Editing a nanobody against a DUF501 domain-containing protein

Target, a DUF501 domain-containing protein from Halobacteroidaceae: MKCTKRDLEILEKQLGRKPRNVVEIATRCKNTNPQVIVTSPILEKKDSVGIFPTTFWLACPELNYRISKLESKGLVQEIQDEILSDEELSRQLEEAHKNYANYRLNLVDKDRLEELKSNNYGQYKVLKDSGVGGILEFDGIKCLHTHYAHYLVDKINPVGKKVDELLVEEYGTTEIEECCVDCSSSEED

Starting nanobody (each chain is numbered sequentially): EVQLVESGGGVVQPGGSLRLSCAASGFTFSKYDMSWVRQAPGKGPEWVSSIGKSGRSRLYADSVKGRFTISRDNSKNTLYLQMNSLRPEDTALYYCARDLGYYVDPFGDEESGHSSQGTLVTVSS

In silico complex, binder last:
């Protein structure tokens, strides 16, 4: 979904700082506000190039809050243990990491990717081969926010699926009914 | 607050060895991938090596592969770099970094929340 000027204004309020490097809006909440955004894995600097392997970012403040509560209960480790003890879920996790890496790689212009490969091969390898949120070991997970953002875009992430189920158990829904920003101010006068 | 303190640098002749250490505090070390980055005089930063949070996955820049070994001890919150067969072009300030060592903030300039002085390695005859 195309990122508009209005989307960027809403994102600034959601994030508490000015958004940069946003490529598109991947999902929206019921109030049509950005829910998951896509960021470019390449960050241009004045005399260098940075990389950012996290591609899907959860922008919704209420979802971030609810998931942070799950993380504070120690559920990251519990979910990881559950998934890794099941051969089918482990396979799905590995595929989710590969899916994430492939999506991220395809966001980079081919000429830029070749330049990175030639000039900073290790960073190139990270973009190509790391998984969800840049994780190096596919028998593990990053934070639940990152996995859930991936799940909202592509339903193949087993960690994100478990987060979705836990949110339904705790709150009855994963849909956020309240407008996360002042919706009257998001309308142009 | 995140703190990373490097040590083990020094002056060594070509072909020599050094072992660098990075003591970490202010975060749960065992939950993060870690990296070594170096900056030679007059040059931009260069990624050297990364290690996964369990220590199983290890990545190296081509220029150091086969000569350097990254490792970690999660019980001591310490990252290591064993540098063998050192060459003059390895002369640089070496520092450790959390995650992949570069530009980890997706929305702006890199966060400089890591106060790190690095450790100087000089390889000269």
């Amino acid at each position: 979904m195309k990122c508009t000027k209005r989307d960027l204004e809403i994102l600034e309020k959601q994030l508490g700082r000015k958004p940069r490097n946003v490529v598109e809006i991947a999902t929206r909440c019921k109030n049509t506000n950005p829910q998951v955004i896509v960021t470019s894995p390449i960050l241009e600097k004045k005399d260098s190039v940075g990389i950012f392997p996290t591609t899907f970012w959860l922008a919704c403040p209420e979802l971030n809050y609810r998931i942070s509560k799950l993380e504070s209960k120690g559920l990251v480790q519990e979910i990881q243990d559950e998934i890794l003890s099941d051969e089918e879920l482990s396979r799905q996790l590995e595929e989710a990491h590969k899916n994430y890496a492939n999506y991220r790689l395809n966001l980079v212009d081919k000429d830029r990717l070749e330049e990175l490969k030639s000039n900073n091969y290790g960073q190139y390898k990270v973009l190509k081969d790391s998984g969800v949120g840049g994780i190096l070991e596919f028998d593990g997970i990053k934070c639940l926010h990152t996995h859930y953002a991936h799940y909202l875009v592509d339903k193949i992430n087993p960690v994100g699926k478990k987060v979705d189920e836990l949110l339904v158990e705790e709150y009855g829904t994963t849909e956020i009914e309240e407008c996360c920003v002042d919706c009257s101010s998001s309308e142009e006068d | 607050e995140v703190q990373l303190v490097e040590s083990g640098g020094g002056v060594v002749q070509p072909g020599g060895s050094l072992r660098l250490s990075c003591a970490a505090s202010g975060f749960t070390f065992s939950k993060y991938d870690m990296s070594w980055v170096r900056q030679a005089p007059g040059k931009g930063p260069e990624w050297v090596s990364s290690i996964g949070k369990s220590g199983r996955s290890r990545l190296y820049a081509d220029s150091v592969k086969g000569r350097f070994t990254i490792s970690r001890d999660n019980s001591k919150n310490t990252l290591y770099l064993q540098m063998n067969s050192l060459r003059p072009e390895d002369t640089a300030l070496y520092y450790c970094a959390r995650d992949l060592g570069y530009y980890v903030d997706p929305f702006g300039d890199e966060e400089s929340g890591h106060s790190s002085q690095g450790t100087l390695v000089t390889v000269s005859s």

All structures and effects on binding are computed predictions, not measurements.

1. What does the edit K31R do to the binder? Result: A predicted gain, and this mutant becomes the reference. K31 has no steady contact, and R31 only grazes target V76 and Q77. Elsewhere, binder K53 gains a salt bridge with target E137 and binder F107 meets target T39, so the benefit may be indirect.

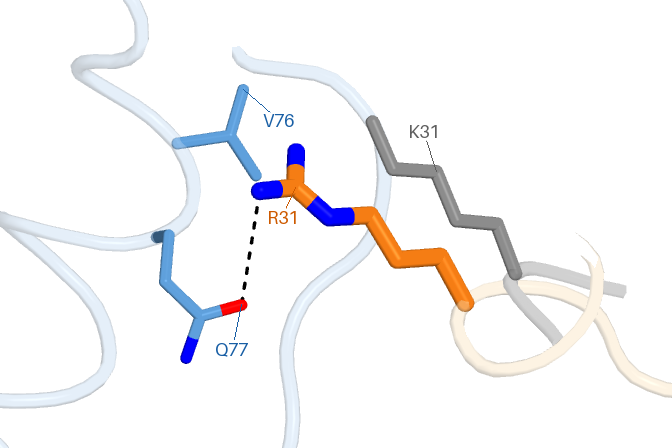
K31R near target V76 and Q77, with the old side chain gray, the new one orange and target residues blue. Only one of the repeated predictions is pictured each time, with dashes for its possible hydrogen bonds; a bond that most other predictions lack is treated as absent in the text.

2. What happens when an aromatic ring gives way to a charge in F107R? Result: Predicted binding is essentially unchanged. Arginine retains the ring's contacts with target L15 and R17 and the backbone hydrogen bond to R17, but loses P19, I37, T39 and W57. The pose shifts and salt bridges rearrange, which obscures the value of the lost packing. The reference keeps F107.

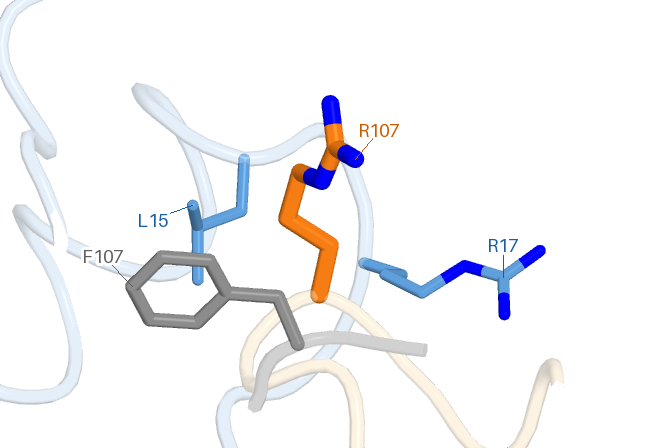
F107R near target L15 and R17, with the old binder laid onto the new pose.

3. How does a shorter acid, E110D, fare? Result: It is predicted to be tolerated, and is not carried forward. E110 makes no steady contact and D110 only brushes target R20, suggesting a peripheral position.

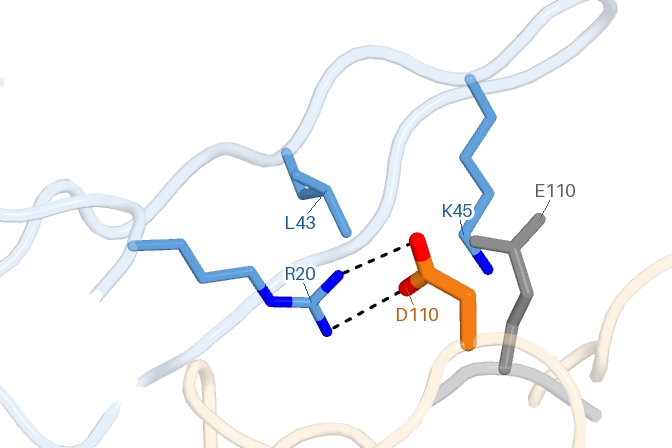
E110D with target R20, L43 and K45.

4. What follows from swapping an acid for a hydrophobic side chain in D33L? Result: A large predicted loss. D33 lies against target L136 and hydrogen-bonds to its backbone, whereas the mutant cannot be placed reliably on the target. Leucine is similar in size, but its side chain cannot make that bond, which may be the cause.

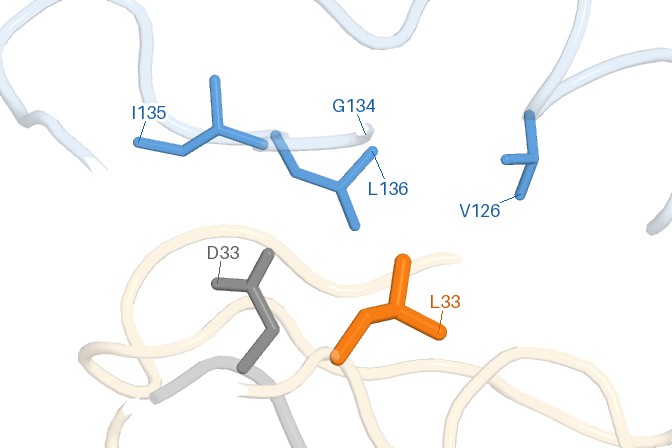
D33L with target V126, G134, I135 and L136.

5. What is the effect of K53N? Result: Predicted binding is sharply reduced. K53 forms a salt bridge with target E137 and a hydrogen bond to its backbone; with asparagine, no dependable binding mode emerges. The shorter, neutral side chain may lack the reach and charge that suit this acidic loop.

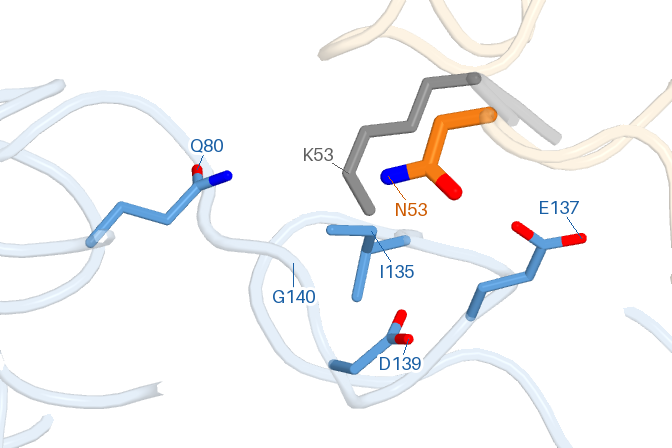
K53N with target Q80, I135, E137, D139 and G140.

6. What if D33G removes the side chain altogether? Result: The edit is predicted to be very damaging. The binder's placement becomes uncertain, and glycine has no side chain to offer target L136. Since both leucine and glycine fare badly, the missing aspartate hydrogen bond is a likelier explanation than crowding.

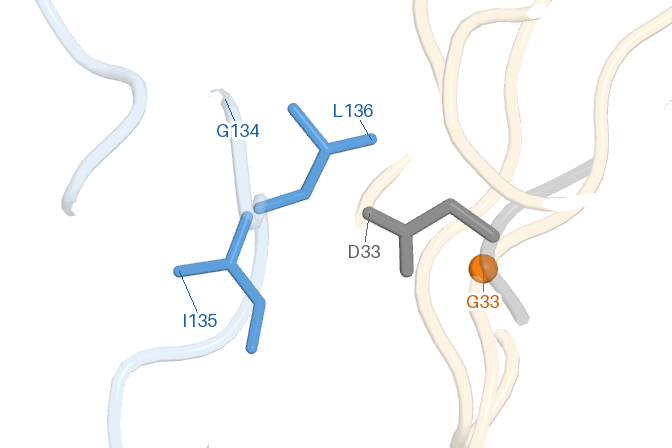
D33G with target G134, I135 and L136.

7. How does the longer polar side chain of S57Q compare? Result: Predicted binding stays about level, and the reference retains serine. Both residues rest against target E137 and bond to it through their own backbone. Glutamine also reaches target L136, to no evident benefit.

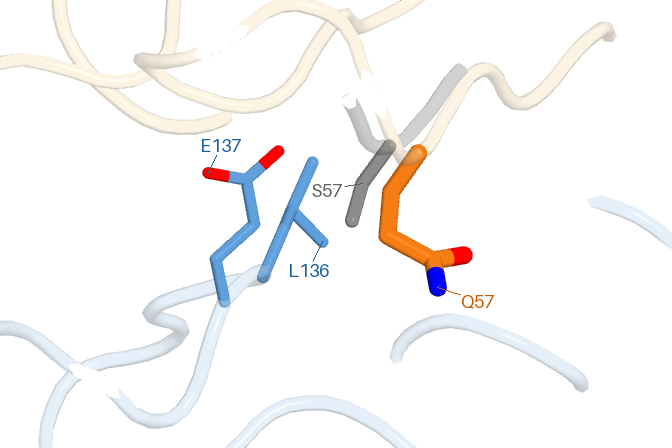
S57Q beside target L136 and E137.

8. What about an acid at the same position, S57D? Result: The predicted loss is large. Serine sits against target E137, but this mutant finds no convincing fit. Because the bulkier glutamine is accommodated, repulsion between the new aspartate and E137 is more plausible than a lack of room.

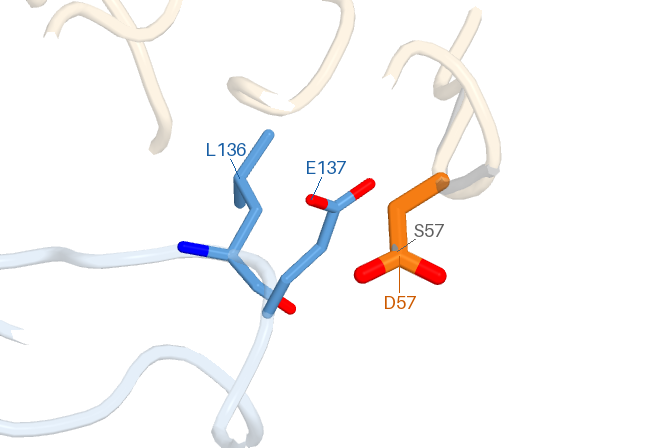
S57D beside target L136 and E137, with the mutant laid onto the reference's pose.

9. What comes of replacing a loop proline through P106L? Result: The edit is predicted to be tolerated, though it is not kept. Leucine preserves contact with target W57 and a backbone hydrogen bond with R20, while trading T39 and F52 for L15, P19 and I37. Binder F107 loses target T39 and W57, so hydrophobic packing seems mostly redistributed.

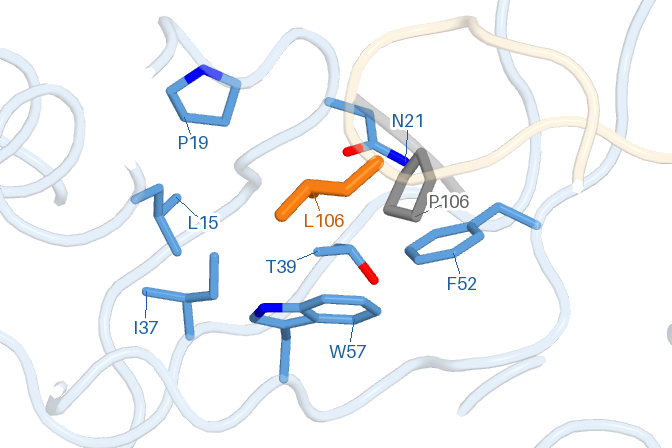
P106L among target L15, P19, N21, I37, T39, F52 and W57.

10. What does a ring do at position 100, in L100F? Result: There is little predicted change, and leucine stays. Both side chains touch target V126, but phenylalanine exchanges target L136 for target P53 and G134. This patch appears to accept either hydrophobic shape.

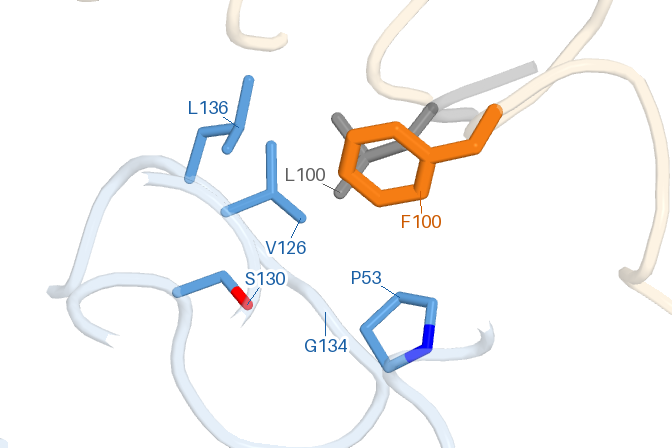
L100F among target P53, V126, S130, G134 and L136.

11. How does the interface respond to L59Y? Result: Predicted binding is greatly improved, and the reference now carries K31R and L59Y. Leucine only skims target K125, V126 and L136, whereas tyrosine settles against these and D129. Binder W47 also gains target Q123 and V126, and binder D62 gains target N120. The larger ring probably fills a gap beside the target's helix and neighbouring loop.

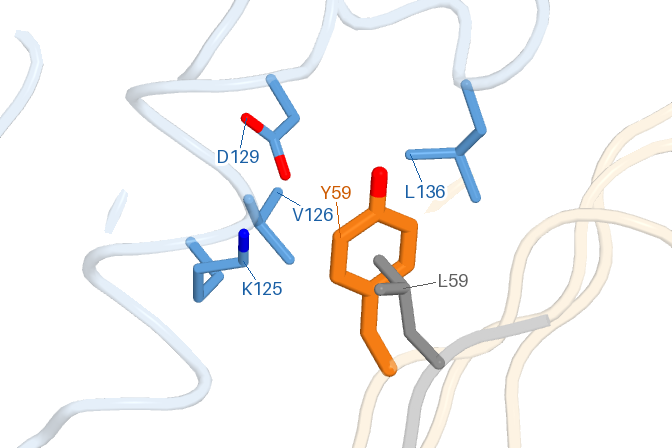
L59Y with target K125, V126, D129 and L136.

12. What happens when S54R adds a positive charge? Result: Predicted binding is much the same, so serine remains. Arginine keeps the backbone hydrogen bond to target E137, gives up serine's side-chain bond, and forms a salt bridge and hydrogen bond with target D139. Binder K53 meanwhile loses its own bridge to D139, so one interaction may simply replace another.

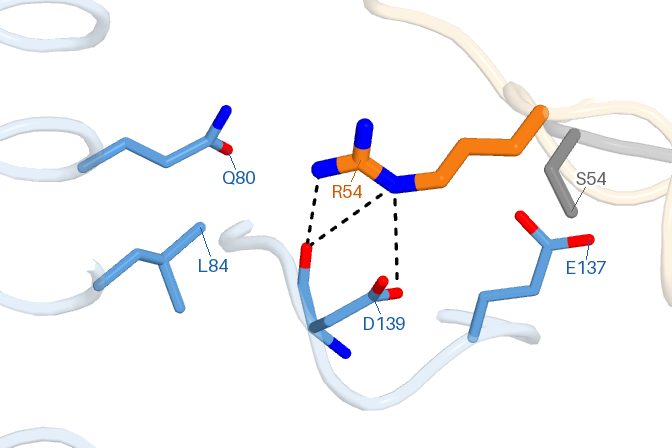
S54R with target Q80, L84, E137 and D139.

13. How does the mutant K53P behave? Result: Proline is predicted to be strongly damaging. In the current reference, K53 hydrogen-bonds with target E137 through both backbone and side chain, and forms a salt bridge with target D139. Proline merely leans on E137. Its lack of both a charge and a backbone NH probably contributes.

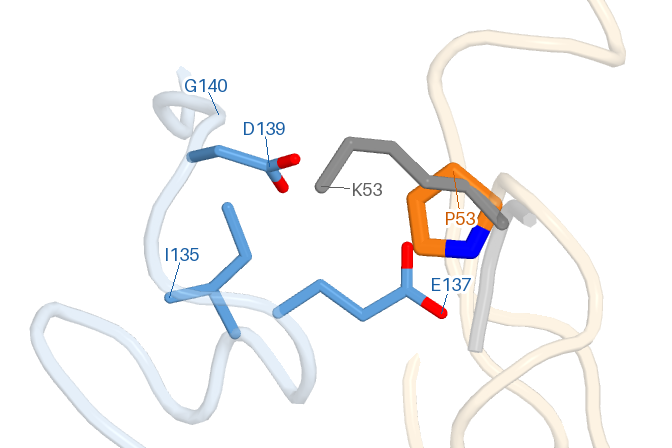
K53P with target I135, E137, D139 and G140.

14. What does exchanging one base for another, R56K, do? Result: It is predicted to be tolerated, and the reference keeps arginine. R56 lies along target E137, bonds to it through the binder backbone and pairs with target D139, while lysine hardly reaches E137. A new hydrogen bond from binder S57 to target E137 may compensate.

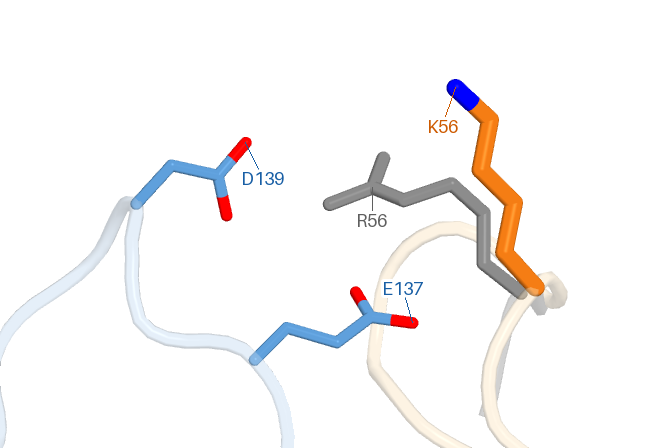
R56K beside target E137 and D139.

15. What if a branched side chain replaces the ring, as in Y59I? Result: Predicted binding is greatly reduced. Isoleucine touches target G122 and V126 but loses tyrosine's contacts with K125, D129 and L136. Together with the earlier leucine, this suggests that hydrophobicity alone is insufficient and that tyrosine's reach or shape matters.

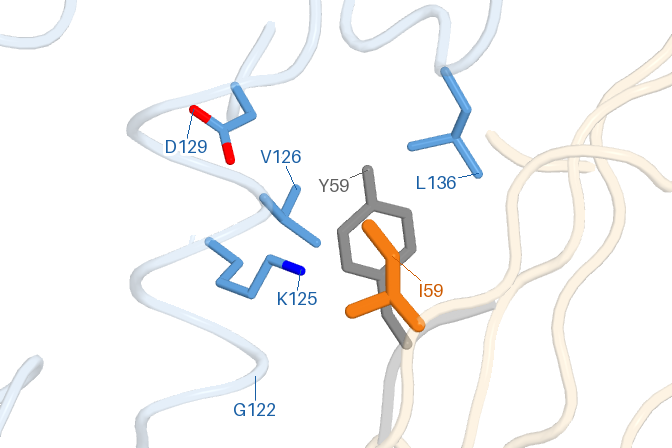
Y59I with target G122, K125, V126, D129 and L136.

The best design overall carries K31R and L59Y: EVQLVESGGGVVQPGGSLRLSCAASGFTFSRYDMSWVRQAPGKGPEWVSSIGKSGRSRYYADSVKGRFTISRDNSKNTLYLQMNSLRPEDTALYYCARDLGYYVDPFGDEESGHSSQGTLVTVSS

It shows a large predicted gain over the start, with moderate confidence in the modelled interface.

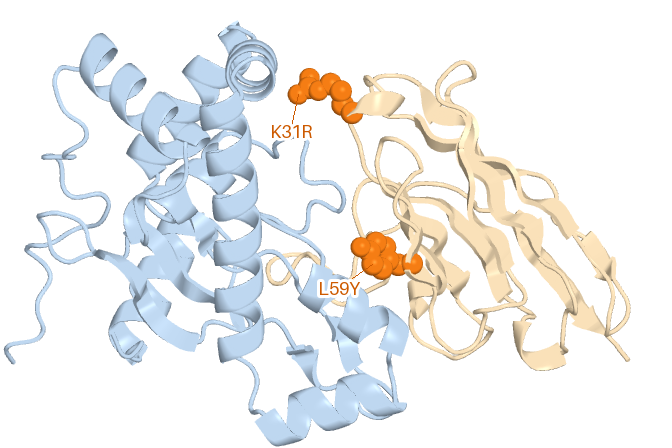
The final complex, with the target pale blue, the binder pale orange and the side chains from K31R and L59Y as orange spheres.

What does this target want from a binder? The predictions favor tyrosine at binder position 59, spanning target K125, V126, D129 and L136, with binder W47 and a hydrophobic residue at 100 sharing V126. They also favor arginine over lysine at 31, though its own contacts do not explain why. Along the target loop from L136 to D139, they favor binder D33 for its hydrogen bond to the target backbone and binder K53 for its polar contacts with the acids.

Binder P106 and F107 cover a largely hydrophobic patch around target W57, but each tolerates the edit tried, as do positions 54, 56 and 110. Extra contacts alone do not ensure a predicted gain. The changes to avoid in the binder, by these predictions, are leucine or glycine at 33, asparagine or proline at 53, aspartate at 57 beside target E137, and a smaller aliphatic side chain at 59.